# An antibody against a CoA-binding protein

An arginine on one of the target's helices is the most distinctive residue of this site. Its charged tip can pair with an acid, while its long stem offers a surface for packing. The target is a CoA-binding protein from Bacteriovoracaceae, possibly a single domain of it, and the binder is an antibody Fv. All structures and binding effects here were computed rather than measured.

Target: MKVVVFGYSENPERYSNMAANLLHDYKHEVVTINPRQEEELKKINTTFHTLTLYVNPQISDKYQDLLLSSKPKRVIFNPGTENPALEKKFEAQGAEVVIGCTLVMLRTQQFD

Starting design: VH: EVQLQQSGPELVQPGASVKISCKTSGYSILSFFMHWVKQSHGKSLEWIGGIYASFDLLSYKQSFKDKATLTVDKSSSTAYMELNSLTSEDSAVYYCATDEHGYWGQGTLVTVSA VL: DILLTQSPAILSVSPGERVSFSCRASQSVEKFLHWFQQRINGSPRLLIEYVKYRASGIPSRFSGSGSGTDFTLTINSVESEDIADYYCQQILGYTATFGSGTKLEIK

Predicted starting complex, target first:
């Protein structure tokens, strides 16, 4: 499926980098967005299935309108990204909200 | 930062049961595939089982399927392991640990006295 | 069940020496292998995730390599604080397994 990794880092020791690589290894189409690079935000203007968040709540609040307008079918809140208000807003749109770790979901066959 | 805080040491009689708690703070327990590990004195680490509460996924090492019961209370962000029918062979330190990120509890000493 | 065999059981080295720890799996675990350090009276401490990625706060003298069934943890220059037991762990799928451990001693 097509997956947006929001909060991507080029540093291979970061979990968002590992997640993007494992998603690719499992044959998903991956769109990576580093929100510190404003020009990358335009990448979210695509049809995709899953949004996986690797940003803290301060950053997800800052971009909440962008994230909500992207209309994902599923949103994954990875460890440290929990944002109850935003979780409820995604649920109100009809998205599946998951509190979990994308790497573990892939390894345990819980991602598909 | 994430902490896994385990309940205190237990001194119990043979045949009894014990329930060890592991409270997650910092992050949600739902984020983790939580594992339980046994370490007898002077011995290596032995995996008991794990629970991934977000997906109702429960897995046990075969030798522990009738010994251990793993549960999670999502509202208190606390994982539990119950050990039944205790014998002296169950005397050990028991750890909770996350699959990812490598967070470990401080350990819970269980001593089964004759 | 996947068996992890660590060898040797005891490594005895001098400070500043390079040391390598071996972990062999009975079947492929792909790259789903972690390394842990356990000092006396301590909880295990994550050193390396997914074969080669150092955990936060781990000194650069620690490195990992391998794939499939054969894995190596290396300390490039042993320090006295590295006296500990070292375990590999596989995390493929729904189960986990630990190796038997290797004790590091200083001569």
């Amino acid at each position: 499926m097509k997956v947006v990794v929001f909060g991507y880092s080029e540093n291979p020791e970061r979990y968002s980098n590992m997640a993007a690589n494992l998603l690719h290894d499992y044959k998903h189409e991956v769109v990576t967005i580093n929100p510190r690079q404003e020009e990358e935000l335009k990448k979210i203007n695509t049809t995709f299935h899953t949004l996986t968040l690797y940003v803290n709540p301060q950053i997800s609040d800052k971009y909440q309108d962008l994230l909500l307008s992207s209309k994902p079918k599923r949103v994954i809140f990875n460890p440290g990204t929990e944002n109850p208000a935003l979780e409820k807003k995604f649920e109100a749109q009809g998205a599946e909200v998951v509190i979990g770790c994308t790497l573990v979901m892939l390894r345990t066959q819980q991602f598909d | 930062e994430v902490q896994l805080q385990q309940s205190g040491p237990e001194l119990v009689q043979p045949g009894a049961s014990v329930k060890i708690s592991c409270k997650t703070s910092g992050y949600s327990i739902l984020s983790f595939f939580m594992h339980w590990v046994k370490q007898s004195h002077g011995k290596s680490l032995e995996w008991i089982g794990g629970i991934y509460a977000s997906f109702d996924l429960l897995s046990y090492k075969q030798s522990f399927k009738d010994k251990a019961t793993l549960t999670v209370d999502k509202s208190s962000s606390t994982a539990y392991m119950e050990l039944n029918s205790l014998t002296s062979e169950d005397s050990a330190v028991y750890y909770c640990a996350t699959d990812e990120h490598g967070y470990w509890g401080q350990g819970t000493l269980v001593t089964v006295s004759a | 069940d996947i068996l992890l065999t660590q060898s040797p059981a005891i490594l005895s080295v001098s400070p500043g020496e390079r040391v390598s720890f071996s972990c062999r799996a009975s079947q492929s675990v792909e790259k789903f292998l972690h390394w842990f350090q356990q000092r006396i009276n301590g909880s295990p401490r994550l050193l390396i995730e997914y074969v080669k990625y150092r955990a936060s706060g781990i000194p650069s003298r620690f490195s990992g390599s391998g794939s499939g069934t054969d894995f190596t943890l290396t300390i490039n220059s042993v320090e006295s604080e590295d006296i500990a037991d070292y375990y590999c762990q596989q995390i493929l799928g729904y189960t986990a397994t630990f190796g038997s451990g290797t004790k590091l001693e200083i001569k």

Residues are numbered sequentially along each chain, without a standard antibody scheme. The arginine is the target's Arg107, on a helix it shares with Val104, Met105 and Thr108. Each design was made from, and compared with, the running best, initially the starting design.

## The edges of the site and CDR-L3

The first design changed heavy-chain Ser31 to Tyr, light-chain Phe32 to Gln and light-chain Tyr53 to Leu. The serine had packed on the target's Pro79 and hydrogen-bonded to Glu82. The phenylalanine had lain against target Leu22 and Arg107, and the tyrosine against Pro12 and Met18. Computed binding went down sharply, and no reliable complex emerged. Crowding at the serine's position or the loss of the light-chain rings could have been responsible.

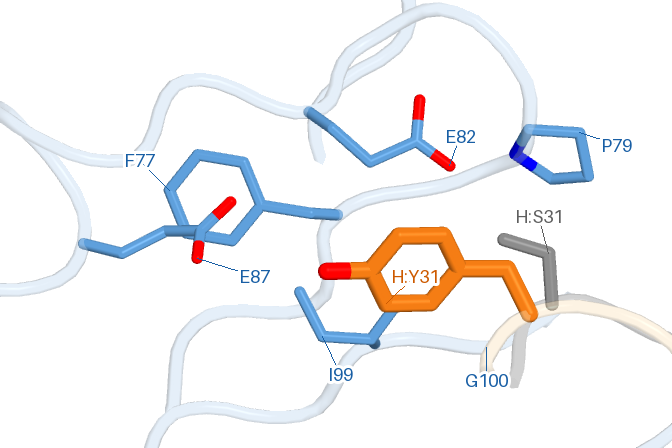
Heavy-chain Ser31 to Tyr near target Pro79 and Glu82, with the old side chain gray, the new one orange and target residues blue. Throughout, dashed lines are the polar contacts of just the one model drawn; some don't hold up in repeat predictions, and the text doesn't count them.

Light-chain Tyr94, in CDR-L3, packed on the target's Thr108 and hydrogen-bonded to its backbone. The next design changed Tyr94 to His. This sent computed binding far down and left the antibody's placement uncertain. Histidine may have kept much of the ring's bulk while lacking the reach to make the hydrogen bond.

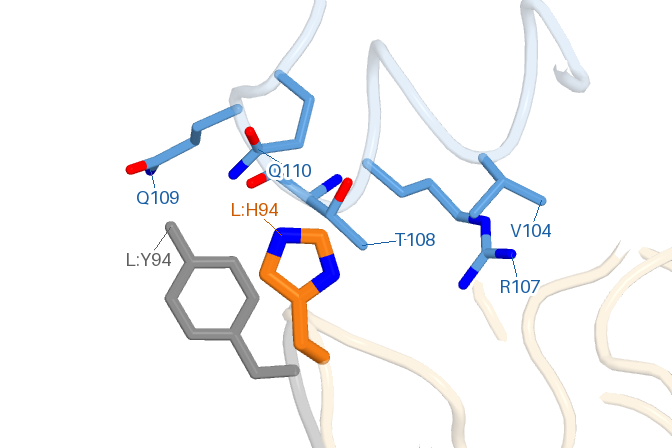
Light-chain Tyr94 to His beside target Arg107, Thr108 and Gln109.

## CDR-H2 and CDR-H3

Heavy-chain Ser54 to Val removed a hydroxyl that had bonded to the backbone of target Ile99. Computed binding held about steady, and the starting design remained the running best. Valine only grazed the target's Val98 and Ile99. The hydrogen bond was probably worth little, as is common when water can serve as an alternative partner.

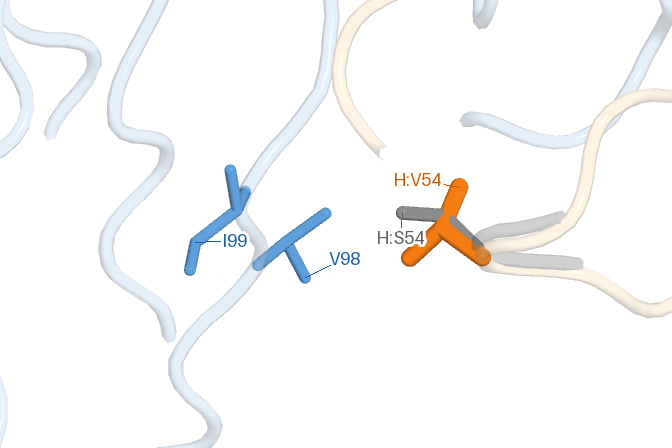
Heavy-chain Ser54 to Val beside target Val98 and Ile99.

Next door, heavy-chain Phe55 rested on the target's Met105 and Gln110. With Phe55 to Ile, computed binding went down steeply, and the complex could not be modelled with confidence. Both side chains are hydrophobic, so shape was the likely issue: a short, branched isoleucine cannot cover the surface that a flat ring does.

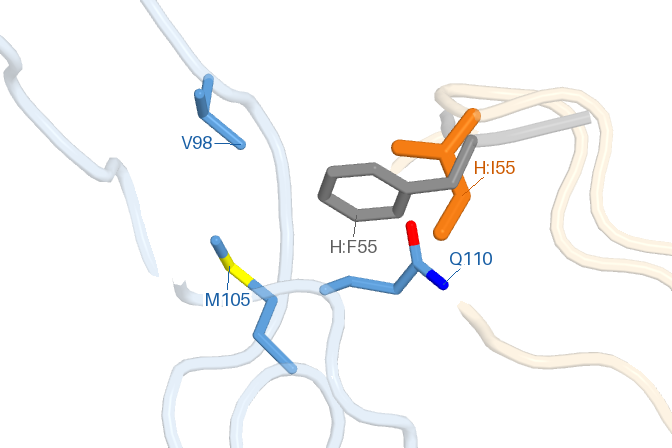
Heavy-chain Phe55 to Ile among target Val98, Met105 and Gln110.

In CDR-H3, heavy-chain Asp99 to Ser took away the acid that formed a salt bridge with target Arg107. There was little change in computed binding, and the edit was not kept. However, the antibody now sat differently, with the serine just brushing target Asp65. The similar result therefore described another arrangement and did not show that the original could spare its salt bridge.

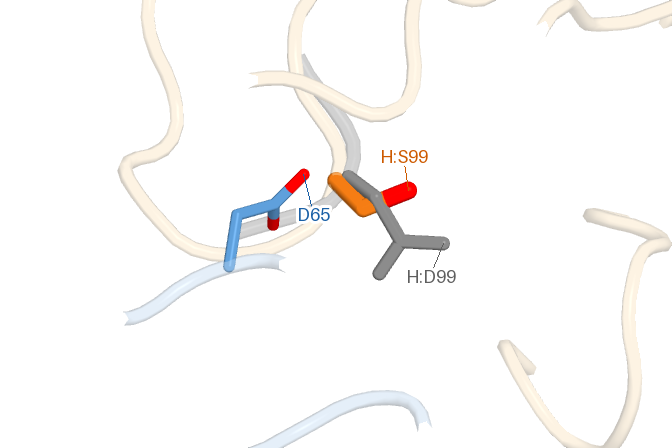
Heavy-chain Asp99 to Ser with target Asp65.

One design combined heavy-chain Tyr52 to Lys, Ser54 to Asn and Leu57 to Asn. The tyrosine had packed on target Val104 and bonded to the backbone of Cys101, the serine had bonded to Ile99's backbone, and the leucine had touched Thr108. Computed binding went a long way down, with no dependable pose. Polar replacements probably suited this largely nonpolar patch poorly, though no single edit could be blamed.

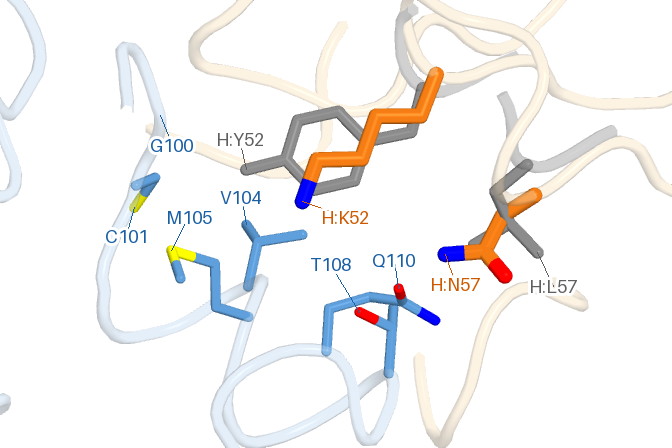
Heavy-chain Tyr52 to Lys and Leu57 to Asn near target Cys101, Val104 and Thr108.

## The light-chain loops and the helix

Light-chain Glu30 made only glancing contact with target Tyr26. Changing Glu30 to Arg drove computed binding down heavily, and no trustworthy pose was found. So faint a contact did not explain the loss. Reversing the charge may have disturbed the loop or the local electrostatics.

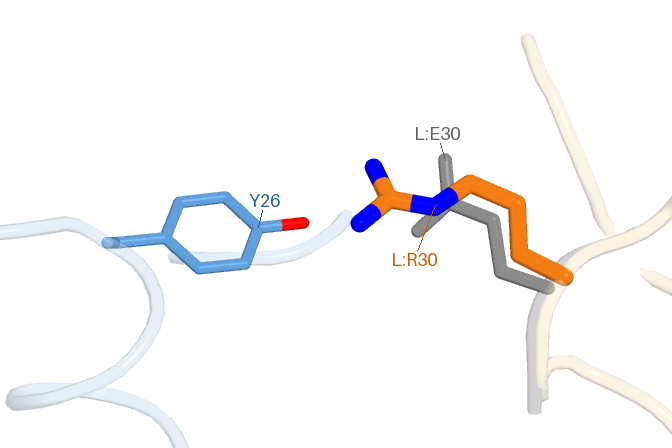
Light-chain Glu30 to Arg near target Tyr26.

Light-chain Tyr94 to Thr revisited the ring that packed on target Thr108 and bonded to its backbone. Computed binding went up, and this design became the running best. Threonine kept the packing without the hydrogen bond, and heavy-chain Phe55 gained a contact with target Val98. A compact side chain may have let the antibody settle more closely, offsetting the lost bond in a way that histidine's ring could not.

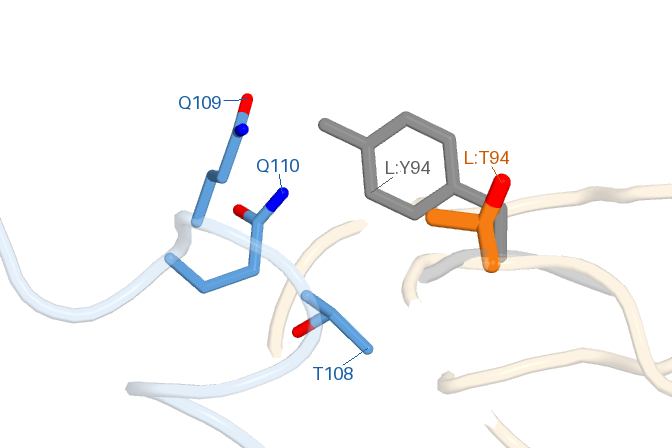
Light-chain Tyr94 to Thr beside target Thr108, Gln109 and Gln110.

Heavy-chain Tyr52 to Arg and Asp99 to Gly were then paired with light-chain Gly93 to Met. The tyrosine had held target Cys101 and Val104, the aspartate had paired with Arg107, and the glycine had lightly touched Arg107 and Thr108. Down went computed binding, by a wide margin, leaving no credible complex. Adding a positive charge while removing an acid plausibly worked against the arginine-bearing helix, although the bulkier methionine could also have interfered.

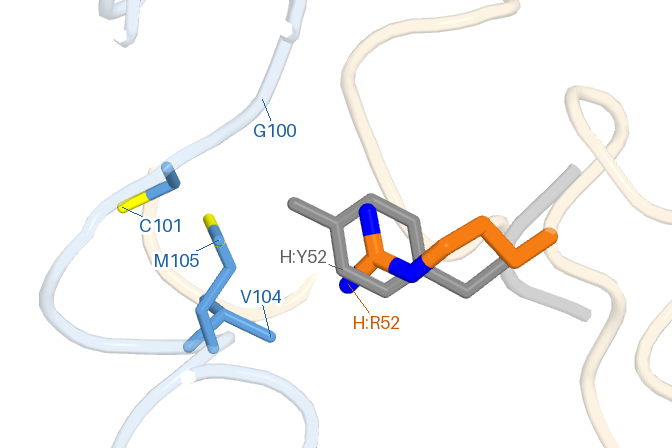
Heavy-chain Tyr52 to Arg near target Cys101, Val104 and Met105.

Light-chain Ile91 packed on target Arg107 and hydrogen-bonded to it through its own backbone. Ile91 to Ser left computed binding essentially level and was not carried forward. Serine preserved both interactions and added a side-chain hydrogen bond to the arginine. That bond may merely have compensated for a smaller nonpolar surface.

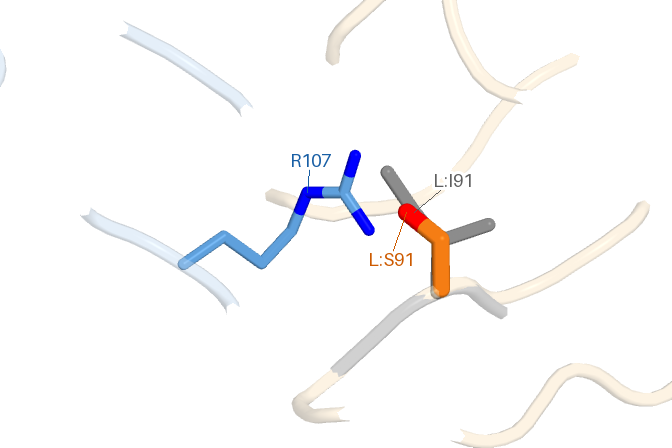
Light-chain Ile91 to Ser beside target Arg107.

## Polar contacts across the interface

Heavy-chain Asp99 to Ser was tried again, now alongside light-chain Thr94, once more removing the salt bridge to target Arg107. This time computed binding went down. The antibody again took a different pose, with the serine barely reaching target Asp65. The repeated shift suggested that the aspartate helped fix the antibody's position, and that the alternative pose could not match the improved running best.

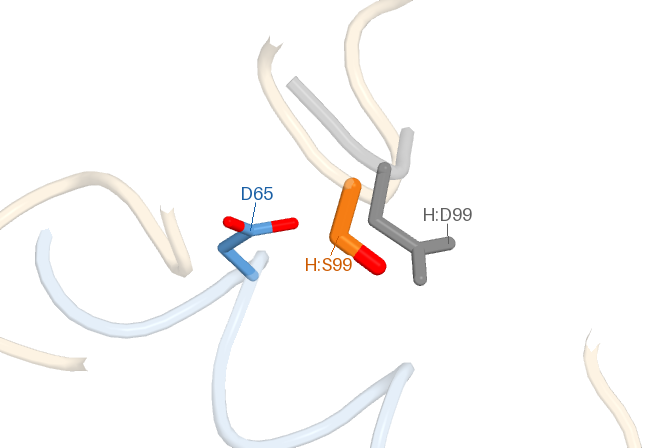
Heavy-chain Asp99 to Ser, shown with target Asp65.

Another design made the edits heavy-chain Tyr52 to Phe, heavy-chain Leu57 to Arg and light-chain Arg54 to Tyr. The old residues had respectively contacted target Cys101 and Val104, packed on Thr108, and formed a salt bridge with Glu13. Computed binding went down here too. Phenylalanine packed on Val104 and Met105 without the backbone hydrogen bond, the new arginine found no stable partner, and tyrosine merely packed on Glu13. Contacts elsewhere also lapsed, including heavy-chain Phe55 with target Val98, so several losses may have added up.

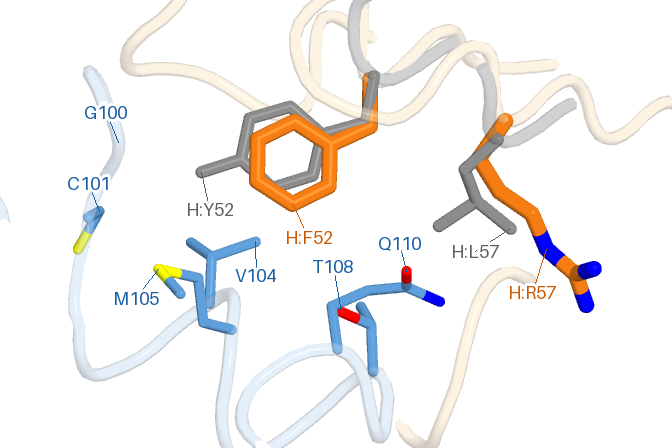
Heavy-chain Tyr52 to Phe and Leu57 to Arg near target Val104, Met105 and Thr108.

Heavy-chain Tyr27 to Glu replaced a ring lying on the target's Pro79 and Gly80. Computed binding scarcely moved, and the running best stood. Glutamate still packed on Pro79 and added a hydrogen bond to the backbone of Gly80, but it also approached the negatively charged Glu82. Attraction and repulsion may have roughly cancelled.

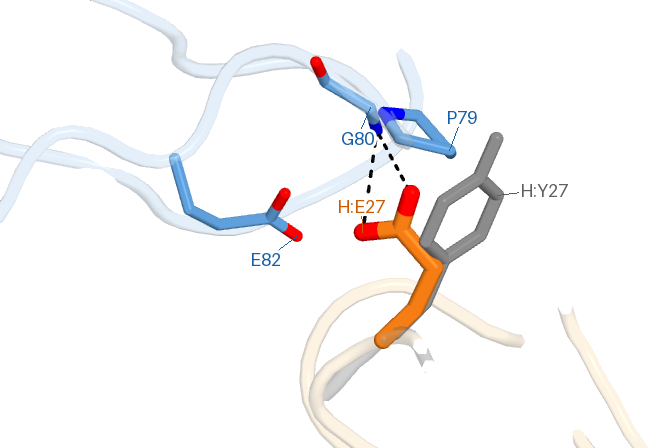
Heavy-chain Tyr27 to Glu near target Pro79, Gly80 and Glu82.

## The loops around the arginine

Light-chain Ile91 to Leu exchanged one isomer for another at a position that packed on target Arg107 and bonded to it through the backbone. Computed binding went up, making this the running best. The contacts were of the same kinds as before, so they did not explain the gain. Leucine branches farther from the backbone and may have fitted the arginine's stem better than isoleucine or the small serine.

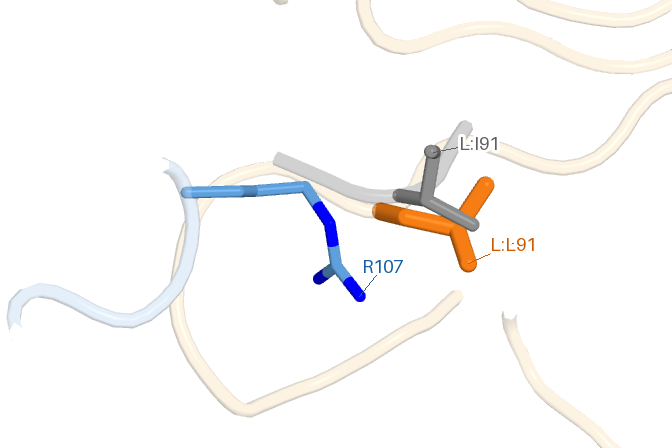
Light-chain Ile91 to Leu beside target Arg107.

Three light-chain edits followed: Leu33 to Phe, Tyr53 to Phe and Leu92 to Val. Neither leucine had lasting contact with the target, while the tyrosine packed on its Pro12 and Met18. With these, computed binding went up, and all three entered the running best. Phe53 kept the ring's contacts and added target Glu13, while heavy-chain Glu100 picked up packing on target Val104. Phe33 and Val92 still made no steady contact but may have adjusted the loops, so the credit could not be divided.

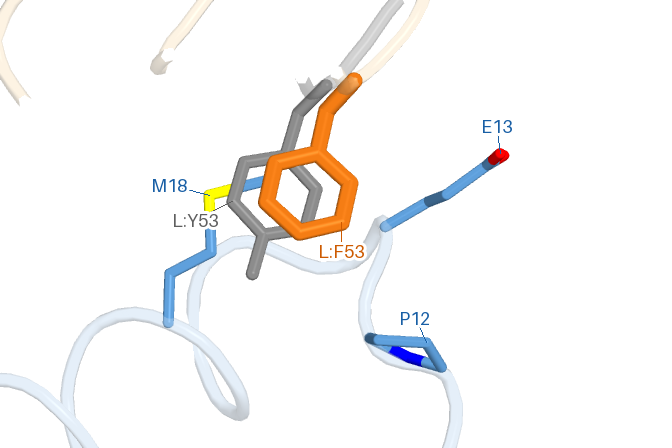
Light-chain Tyr53 to Phe among target Pro12, Glu13 and Met18.

Heavy-chain Ser31 to Asp and Tyr52 to Ala came together with light-chain Gly93 to Leu. The serine had contacted target Pro79 and Glu82, the tyrosine had contacted Cys101 and Val104, and the glycine's backbone by now bonded to Arg107. The result was a large drop in computed binding. Aspartate set a like charge beside Glu82, and alanine lost touch with the target. These costs apparently outweighed what the rest offered: Leu93 kept the backbone bond and reached target Gln109, and heavy-chain Leu57 reached Gln110.

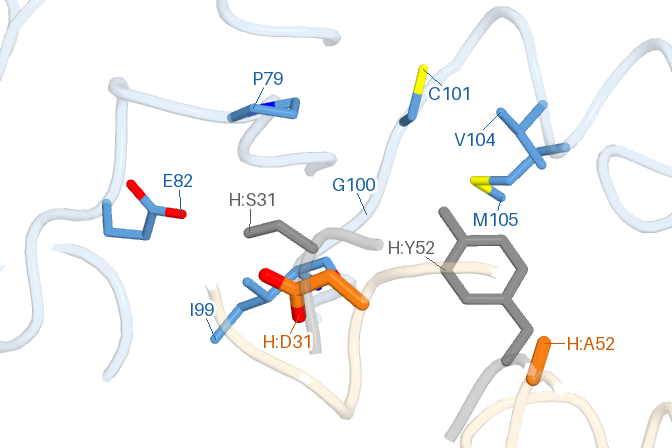
Heavy-chain Ser31 to Asp and Tyr52 to Ala near target Glu82, Cys101 and Val104.

A further design joined heavy-chain Asp99 to Gly and Glu100 to Asp with light-chain Thr94 to Ser. Asp99 had paired with target Arg107 and packed on Val104, Glu100 had lain against Cys101, Leu103 and Val104, and Thr94 had touched Thr108. Computed binding went down markedly. The antibody adopted another pose, in which Gly99 skimmed target Asp65, Asp100 skimmed Asp65 and Lys89, and Ser94 had no steady partner. Shortening all three side chains probably loosened the hold on the helix.

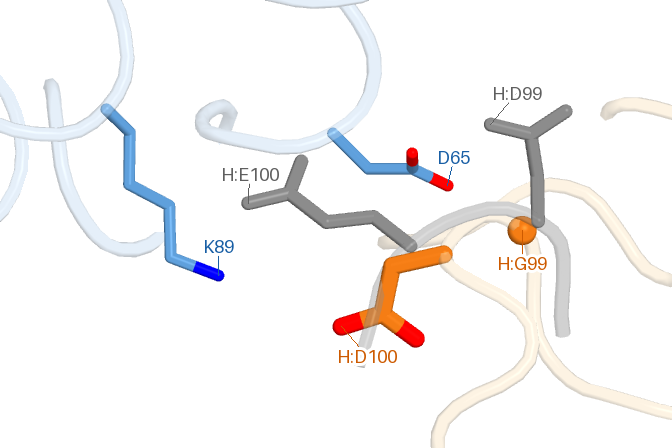
Heavy-chain Glu100 to Asp and Asp99 to Gly with target Asp65 and Lys89.

## The interface as a whole

The best design overall carried five edits, all light-chain: Leu33 to Phe, Tyr53 to Phe, Ile91 to Leu, Leu92 to Val and Tyr94 to Thr. Its computed binding was far above that of the starting design, and its interface was predicted with confidence.

Final design: VH: EVQLQQSGPELVQPGASVKISCKTSGYSILSFFMHWVKQSHGKSLEWIGGIYASFDLLSYKQSFKDKATLTVDKSSSTAYMELNSLTSEDSAVYYCATDEHGYWGQGTLVTVSA VL: DILLTQSPAILSVSPGERVSFSCRASQSVEKFFHWFQQRINGSPRLLIEYVKFRASGIPSRFSGSGSGTDFTLTINSVESEDIADYYCQQLVGTTATFGSGTKLEIK

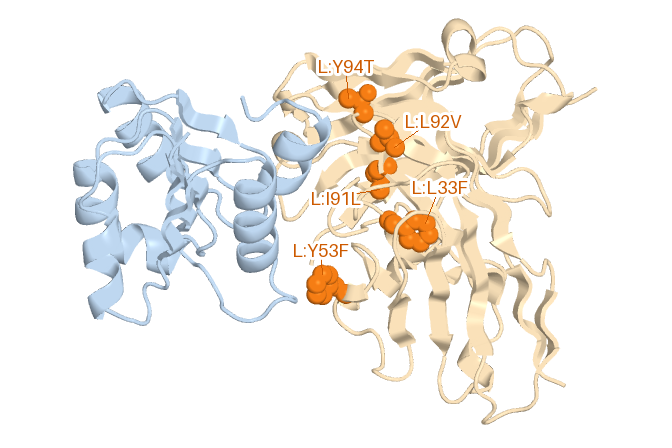
The final complex, with the target pale blue, the binder pale orange and side chains that differ from the start as orange spheres.

The predictions favored enclosing the target's Arg107, with an acid at heavy-chain 99 for its charge and light-chain Leu91 and Phe32 packed against it. Beside target Thr108, they preferred a compact threonine at light-chain 94 to tyrosine or histidine.

They also favored aromatic rings on the nonpolar patches: heavy-chain Phe55 on target Val98 and Met105 and, on evidence from combined edits only, heavy-chain Tyr52 on Val104 and light-chain Phe53 on Pro12 and Met18. Heavy-chain Ser31 and Glu100 and light-chain Arg54 also looked worth keeping, though none was tested alone. Heavy-chain 27 and 54 each tolerated a quite different side chain.

The predictions argued against isoleucine at heavy-chain 55, arginine at light-chain 30 and removing the acid at heavy-chain 99. More tentatively, they discouraged charged or tiny residues at heavy-chain 52, and an acid beside target Glu82 without a compensating contact.